# A nanobody at the loops and helices of an Acaryochloris oxygenase

An asparagine, able both to donate and to accept hydrogen bonds, sits in a surface loop of a putative 2OG-Fe(II) oxygenase from Acaryochloris. With nearby helices and a short strand, it forms the site for a designed nanobody. The structures and binding outcomes here are all predictions, with no measurements behind them.

Target sequence: MSINAQSNVEYKVINQQVYNIQLMDRQVETKIQFVSENPNDATISKYVALEHCFSDQECDTIETYFSQVKAMTGEVGGKSVHKATRDSTLHWLRLNDHPDSVWIYEKIMHHVAQVNAENWQFRLDGFESSIQLTEYEPGGHYTWHQDIGSRRSGLRKLSVSVQLSDPETYVGGGLELHATQKPVMMPRSRGTLVIFPSYTLHRVTAMTEGTRRALVTWIGGLEAYR

Starting nanobody: EVQLVESGGGLVQAGGSLRLSCAASGSTIRRYLVGWYRQAPGKQRVVVASIARFVPPEYSNSVKGRFTISRDNAKNTVYLQMNSLKPEDTAVYYCWLYRGPDDNYWGQGTQVTVSS

Co-folded model of the target and the binder:
């Protein structure tokens, strides 16, 4: 199972192995982690993590939008929610307001399409909503949940998270997936792109210091649900 | 040479409907962000609606629920269906194609006038 490289960060993914992936005229060593619970079906992954998928410069560019987009209290099911369940600030990065952000959408879709073709083969139609920029400060968290629901969120197939903050600048705030018998902490390195089926139980652990910024979005495929 | 040609504007009574069209030539619209802006007399040009590949349509708050953007990639044309029109919708409506920061294009505009 392999993914051909087209950028500075490309991956081959097999059962928590690290691969060197040749990009054009240079090699890039990238740590890739995924877990399969069915050893006879190694193409069905529980998640994919692509470390350094976004460069430090790209992460810096994305972070500039946090000051440009109206902040909102974190939501569950499209409504503001009690802080015991989710304590975060979110910003919706809309193309109407920031057309120069279209490259972010395109880059995410590029990787999602490749990863989906090799792992899940869900029928995807595109983004379910605008990209959400999330911010967690001390006390910030999001309890165990799934990203699918009964209305528009029921159209989600894949959830996407991009780690934007330097992991040395905060404590807590880890993205944790309960995709196996024990929860697995996702890599925290800057620019890591994590893709997982939207039915996967996951959380953001409580923040104790600093600020964690991430980009989250959802890909649906959903003419069939109308 | 990229060209955008709007049509479908005109005079309409409040509560009425109009459908704007924008035919593109010299570039496909399929892969790019396309949309509609409007400029009321004495005001700045502002976004009304946009649509991109893989991204659902987006609308300004003042037109949500009343306007619908769509496109026909085979005809290389983007549309704006405007329902429940109000006098404050009176403006010149411009089609817009965004291919990059220094690579975007405007139509000549089409006048929409909504009488009370």
């Amino acid at each position: 199972m392999s993914i051909n490289a087209q950028s500075n960060v490309e991956y081959k993914v097999i059962n928590q192995q690290v691969y060197n992936i040749q990009l054009m005229d240079r090699q890039v060593e990238t740590k890739i982690q995924f877990v399969s619970e069915n050893p006879n079906d190694a193409t069905i992954s529980k998640y994919v993590a692509l470390e350094h998928c976004f460069s430090d410069q790209e992460c810096d560019t994305i972070e500039t939008y946090f000051s440009q987009v109206k902040a909102m209290t974190g939501e569950v099911g499209g409504k503001s929610v009690h802080k015991a369940t989710r304590d975060s600030t979110l910003h919706w990065l809309r193309l109407n307001d920031h057309p120069d952000s279209v490259w972010i959408y395109e880059k995410i879709m590029h990787h999602v399409a490749q990863v989906n073709a090799e792992n899940w083969q869900f029928r995807l139609d595109g983004f379910e909503s605008s990209i959400q920029l999330t911010e967690y400060e001390p006390g910030g968290h999001y309890t165990w949940h799934q990203d699918i629901g009964s209305r528009r969120s029921g159209l989600r197939k894949l959830s996407v998270s991009v780690q934007l903050s330097d992991p040395e600048t905060y404590v807590g705030g880890g993205l944790e997936l309960h995709a196996t018998q024990k929860p697995v902490m996702m890599p925290r390195s800057r620019g890591t792109l994590v893709i997982f089926p939207s039915y996967t139980l996951h959380r953001v652990t409580a923040m104790t210091e600093g600020t964690r910024r991430a980009l989250v979005t959802w890909i649906g495929g959903l003419e069939a649900y109308r | 040479e990229v060209q955008l040609v709007e049509s479908g504007g005109g005079l309409v009574q409040a509560g009425g409907s109009l459908r704007l069209s924008c035919a593109a030539s010299g570039s496909t619209i399929r892969r790019y962000l396309v949309g509609w802006y409007r400029q009321a007399p004495g005001k700045q040009r502002v976004v009304v609606a946009s649509i991109a590949r893989f991204v659902p349509p987006e609308y300004s708050n003042s037109v949500k629920g009343r306007f619908t953007i769509s496109r026909d990639n085979a005809k290389n044309t983007v549309y704006l269906q405007m329902n429940s029109l109000k006098p404050e919708d009176t403006a010149v409506y411009y089609c817009w194609l965004y291919r990059g920061p220094d690579d975007n294009y405007w139509g000549q505009g089409t006048q929409v006038t909504v009488s009370s």

Numbering runs sequentially along each chain and follows no antibody scheme. The target's asparagine, Asn96, hydrogen-bonds with Ser50 and Glu58 in CDR2, the binder's second recognition loop. Binder Phe54 pairs its backbone with that of target Phe127, while binder Leu33, Trp96 and Tyr98 gather around target Pro99. Each round mutates the incumbent, the best design so far, and mutations carry forward only when they improve on it.

## The helical surface around target Pro99

In round 1, L33F lowers predicted binding. In CDR1, Leu33 rests against target Leu95 and Pro99, whereas the phenylalanine variant cannot be placed reliably. A rigid ring may be too bulky for this spot.

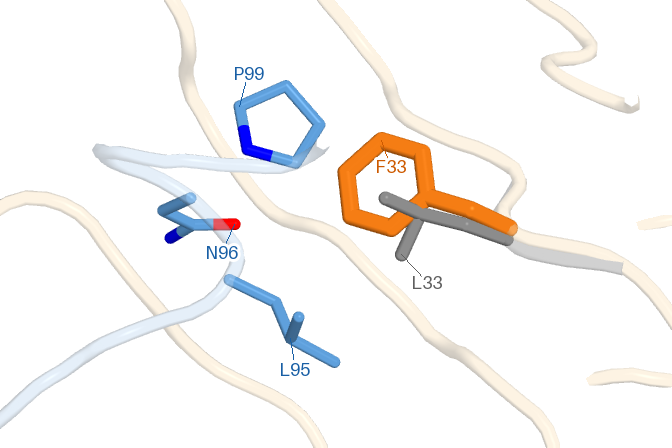
L33F is shown beside target Leu95, Asn96 and Pro99, with the old side chain gray, the new one orange and target residues blue. These views use one predicted model apiece and draw its polar contacts as dashes; only those that persist from model to model count as bonds in the text.

Round 2 brings G100Y, and computed affinity improves greatly. Gly100 in CDR3 has no stable partner, but in a shifted pose the tyrosine lies against target Asp100, Val102 and Trp103. Its broad ring probably buries surface that glycine leaves open. This variant becomes the incumbent.

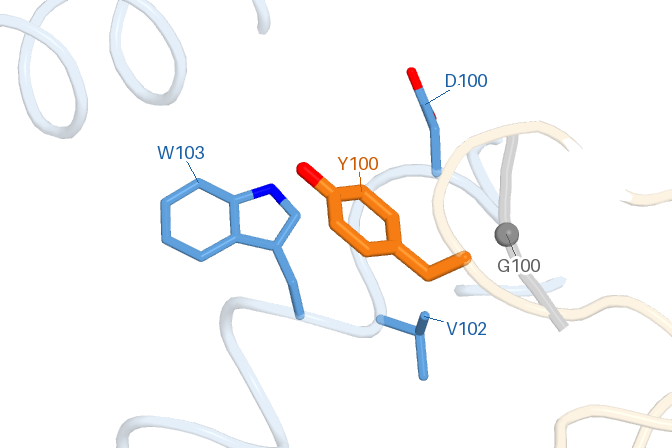
G100Y is shown with target Asp100, Val102 and Trp103.

## CDR2 and its flanking loops

Round 3 combines F54I, E58Q and Y98L, which are predicted to reduce affinity sharply. In the incumbent, Phe54 touches target Met109, Glu58 hydrogen-bonds to the loop bearing the asparagine, and Tyr98 covers target Pro99, Asp100 and Val102. Removing both rings and the charge leaves no dependable pose, and the blame cannot be divided.

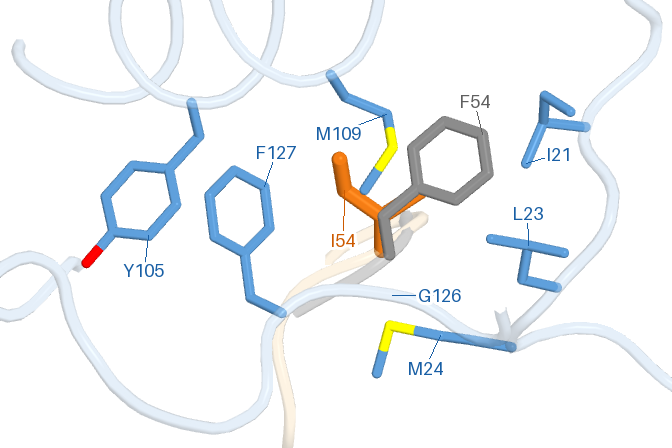
F54I is shown near target Met109, Gly126 and Phe127.

What R53A does in round 4 is lower modelled affinity severely. Binder Arg53 has no persistent contact with the target, yet the alanine variant finds no clear placement. The contacts do not explain this loss.

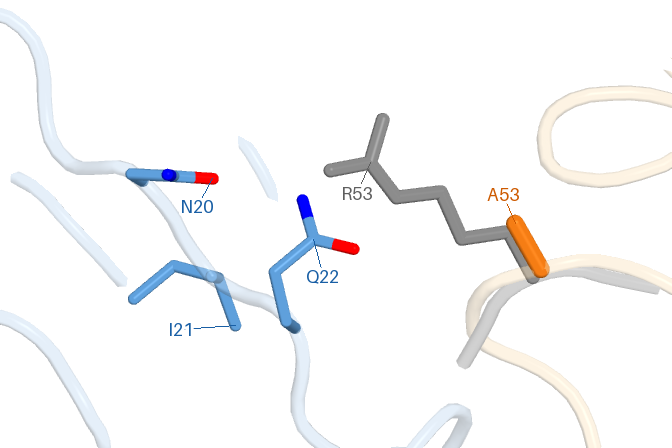
R53A is shown with target Asn20, Ile21 and Gln22.

According to the prediction for round 5, R30S, S50T, F54W and Y100H together diminish binding greatly. As the pose shifts, Trp54 keeps the backbone bond to target Phe127, but Thr50 meets target Asn96 without serine's hydrogen bonds. Ser30 loses a faint touch on target Glu29, His100 leaves the tyrosine's patch to graze target Met24 and Asp25, and Tyr98 parts from target Asp100. Several of these losses may add up.

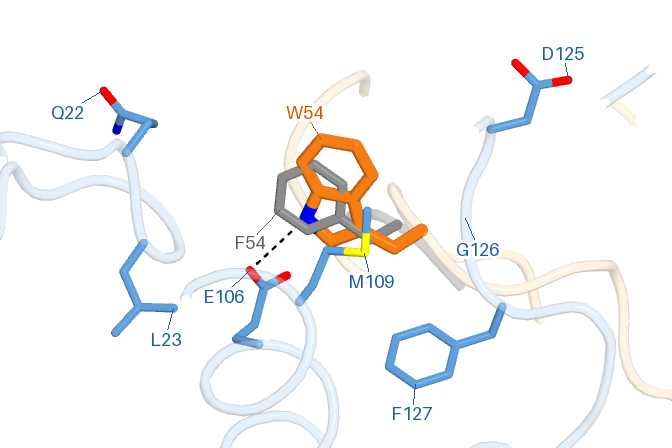
F54W is shown among target Glu106, Met109 and Phe127.

Introduced in round 6, R53A, F54L, P56H and Y100S badly impair predicted binding. The incumbent's Phe54 and Pro56 lie against target Met109 and Phe127 respectively, and no convincing complex forms after the changes. R53A is damaging alone, so the result says little about its companions.

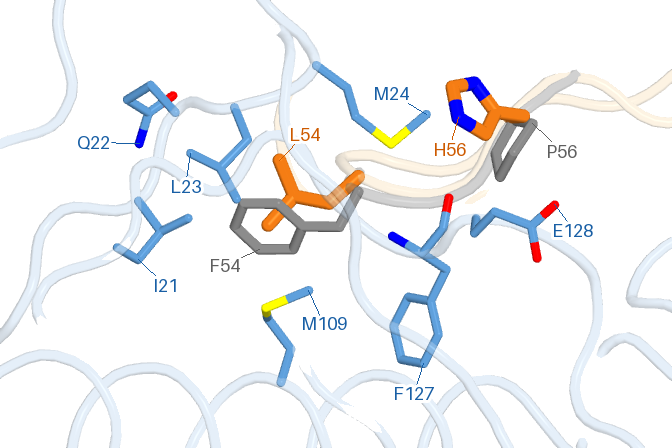
F54L and P56H are shown with target Met109, Phe127 and Glu128.

In round 7, R53L, F54G, V55I and Y100S lower computed binding steeply. Binder Val55 ordinarily nestles among target Leu95, Tyr105 and Phe127, but this variant has no trustworthy pose. Stripping the rings from binder positions 54 and 100 plausibly costs packing, although neither change is isolated.

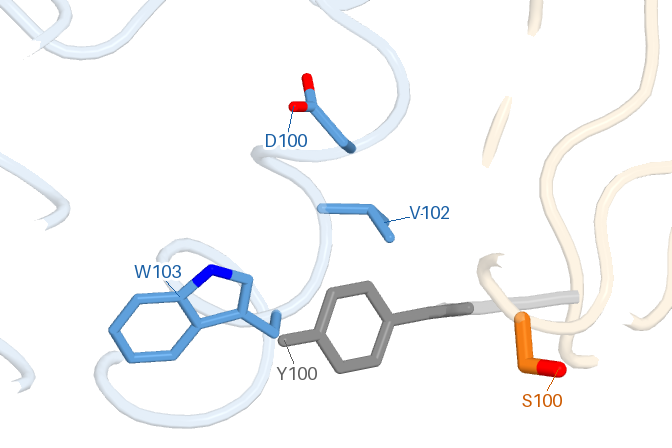
Y100S is shown beside target Asp100, Val102 and Trp103.

Round 8 brings S50T, F54W, V55E and P56I, with a large decline in expected affinity. All alter CDR2 residues that touch the target, and the variant's position is unresolved. Glu55 is a reasonable suspect, since burying a charge in valine's largely nonpolar niche should be costly.

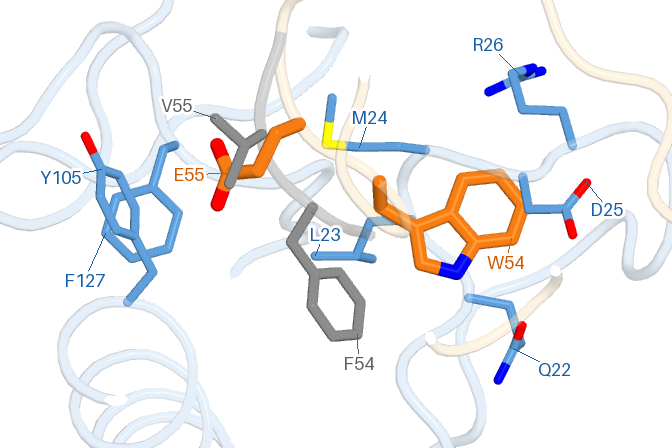
F54W and V55E are shown near target Met24, Tyr105 and Phe127.

E58I, in round 9, is predicted to reduce affinity drastically. Binder Glu58 lies along target Arg94, Leu95 and Asn96, and hydrogen-bonds to the backbone of the latter two and to target Ser130. An isoleucine side chain cannot accept such bonds, which probably explains why no reliable pose remains.

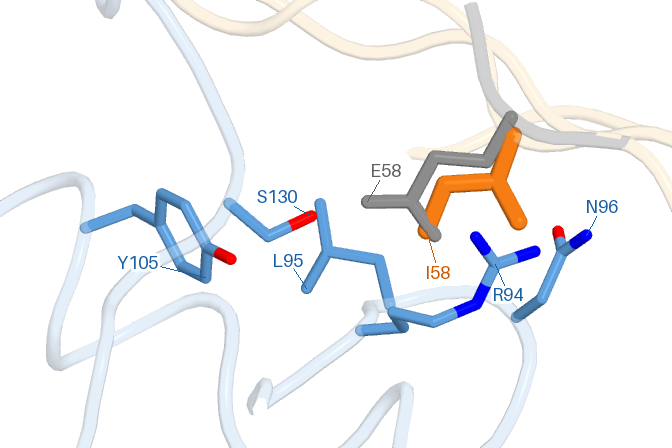
E58I is shown with target Arg94, Leu95, Asn96 and Ser130.

The effect of R31D, A52G, F54A and Y100L in round 10 is much lower modelled affinity. In the incumbent, Arg31 brushes target Glu106 and Ala52 brushes target Leu95, while the variant cannot be positioned with confidence. Repulsion between the new aspartate and that glutamate could contribute, as could the loss of both aromatic rings.

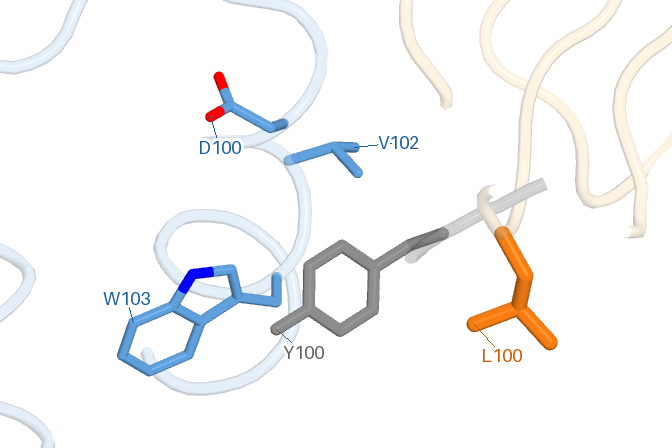
Y100L is shown against target Asp100, Val102 and Trp103.

## The CDR1 and CDR3 edges

By the prediction for round 11, R30S likely has little effect on binding. The binder gives up its glancing contact with target Glu29, and in a shifted pose its Arg31 gains a salt bridge to target Asp25. Arg30 appears dispensable, but the incumbent stays.

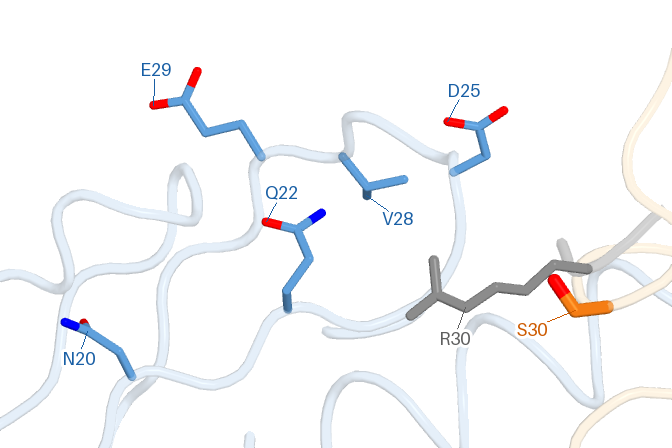
R30S is shown near target Asp25, Val28 and Glu29.

Swapped into the incumbent in round 12, Y100H impairs predicted binding. The pose moves, and histidine holds none of tyrosine's contacts with target Asp100, Val102 and Trp103. The smaller, more polar ring seems a poorer match for this patch. The loss is milder than in round 5, suggesting that the other mutations there add damage.

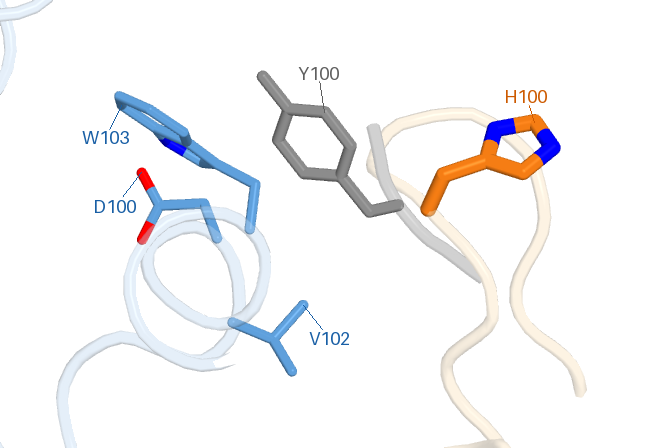
Y100H is shown with target Asp100, Val102 and Trp103.

## The surface around target Leu95 and Val102

In round 13, S50L, R53L, D102G and N104S together raise computed binding. Leu50 leans on target Asn96 in place of serine's hydrogen bonds, while the other mutated positions have no lasting contact before or after. The pose shifts so that binder Glu58 forms a salt bridge with target Arg94, Leu33 moves from target Leu95 to Val102, and Tyr100 releases target Asp100.

The gain may come from this reseating, but no single mutation can claim it. All four pass into the new incumbent, which shows that binder position 53 can do without a positive charge in this setting.

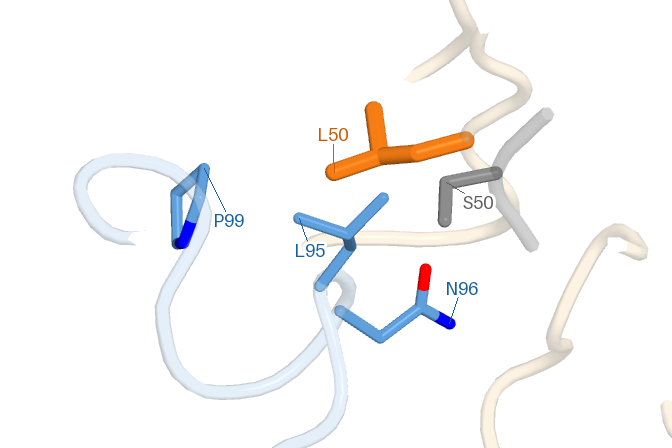
S50L is shown beside target Leu95, Asn96 and Pro99.

Round 14 brings A52L, and predicted affinity falls far below the incumbent's. Binder Ala52 only just reaches target Leu95 and Val102, and the leucine variant has no well-defined pose. The larger side chain may be hard to accommodate with the rest of the binder as it stands.

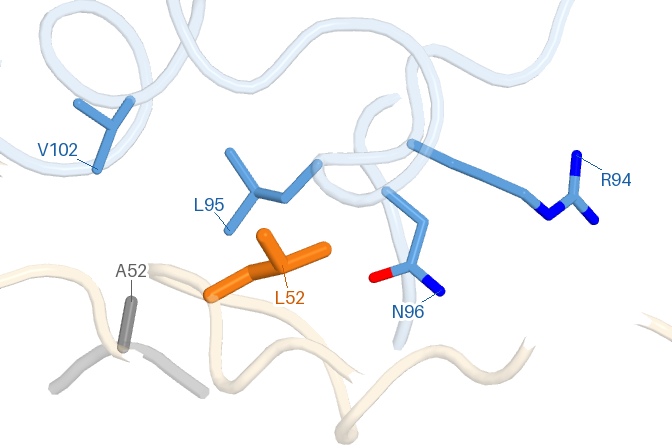
A52L is shown with target Arg94, Leu95, Asn96 and Val102.

Round 15 combines R30L, A52L and Y100G, which are predicted to enhance affinity. In a shifted pose, Leu52 settles against target Leu95 and Val102, a natural nonpolar match, and Pro56 gains contact with target Glu128. Position 30 stays clear of the target, while Gly100 surrenders tyrosine's contact with target Trp103.

Since A52L alone is harmful, its effect evidently depends on one or both companions. Perhaps removing the tyrosine frees the binder to move and make room for leucine, though R30L is not tested separately. All three mutations are kept.

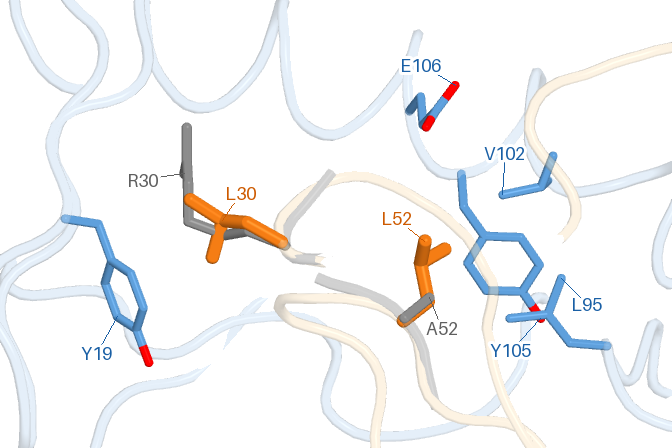
A52L and R30L are shown with target Tyr19, Leu95, Val102 and Tyr105.

## The interface as a whole

The round 15 design is the best overall, with a confidently modelled interface and far better predicted binding than the start. It carries R30L, S50L, A52L, R53L, D102G and N104S, with position 100 back at glycine.

Final nanobody: EVQLVESGGGLVQAGGSLRLSCAASGSTILRYLVGWYRQAPGKQRVVVALILLFVPPEYSNSVKGRFTISRDNAKNTVYLQMNSLKPEDTAVYYCWLYRGPGDSYWGQGTQVTVSS

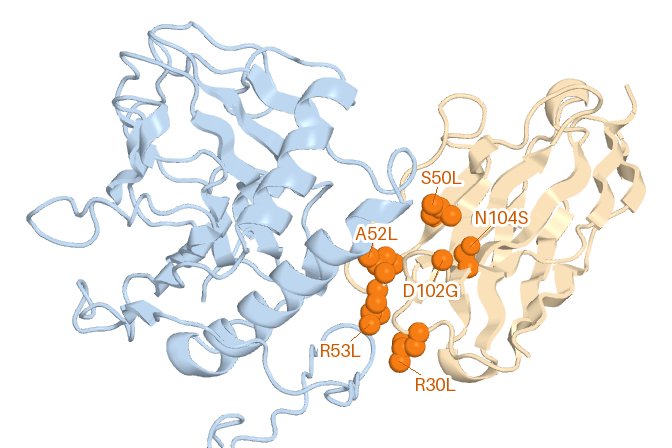
The whole final complex is shown with the target pale blue, the binder pale orange and side chains that differ from the start as orange spheres.

The predictions favor a binder whose CDR2 combines polar anchors with nonpolar packing. Glutamate at position 58 engages target Arg94 and Ser130, while backbone groups at 50 and 58 bond to target Asn96. Phe54 pairs with the backbone of target Phe127 and covers Met109, with compact Val55 and Pro56 alongside, although those three binder positions are only ever changed in combinations.

Around these anchors, the modelled interface favors leucines at binder positions 33 and 52 against target Leu95 and Val102, and retains aromatic Trp96 and Tyr98 over the helical surface. Tyrosine at binder position 100 helps when position 52 is alanine, whereas Leu52 succeeds only alongside Gly100 and Leu30.

The predictions argue against phenylalanine at 33, alanine at 53, isoleucine at 58 and histidine in place of Tyr100, and less certainly against a charge at 55. They also caution against judging a mutation in one background alone, since the same leucine can spoil one design and fit well in another.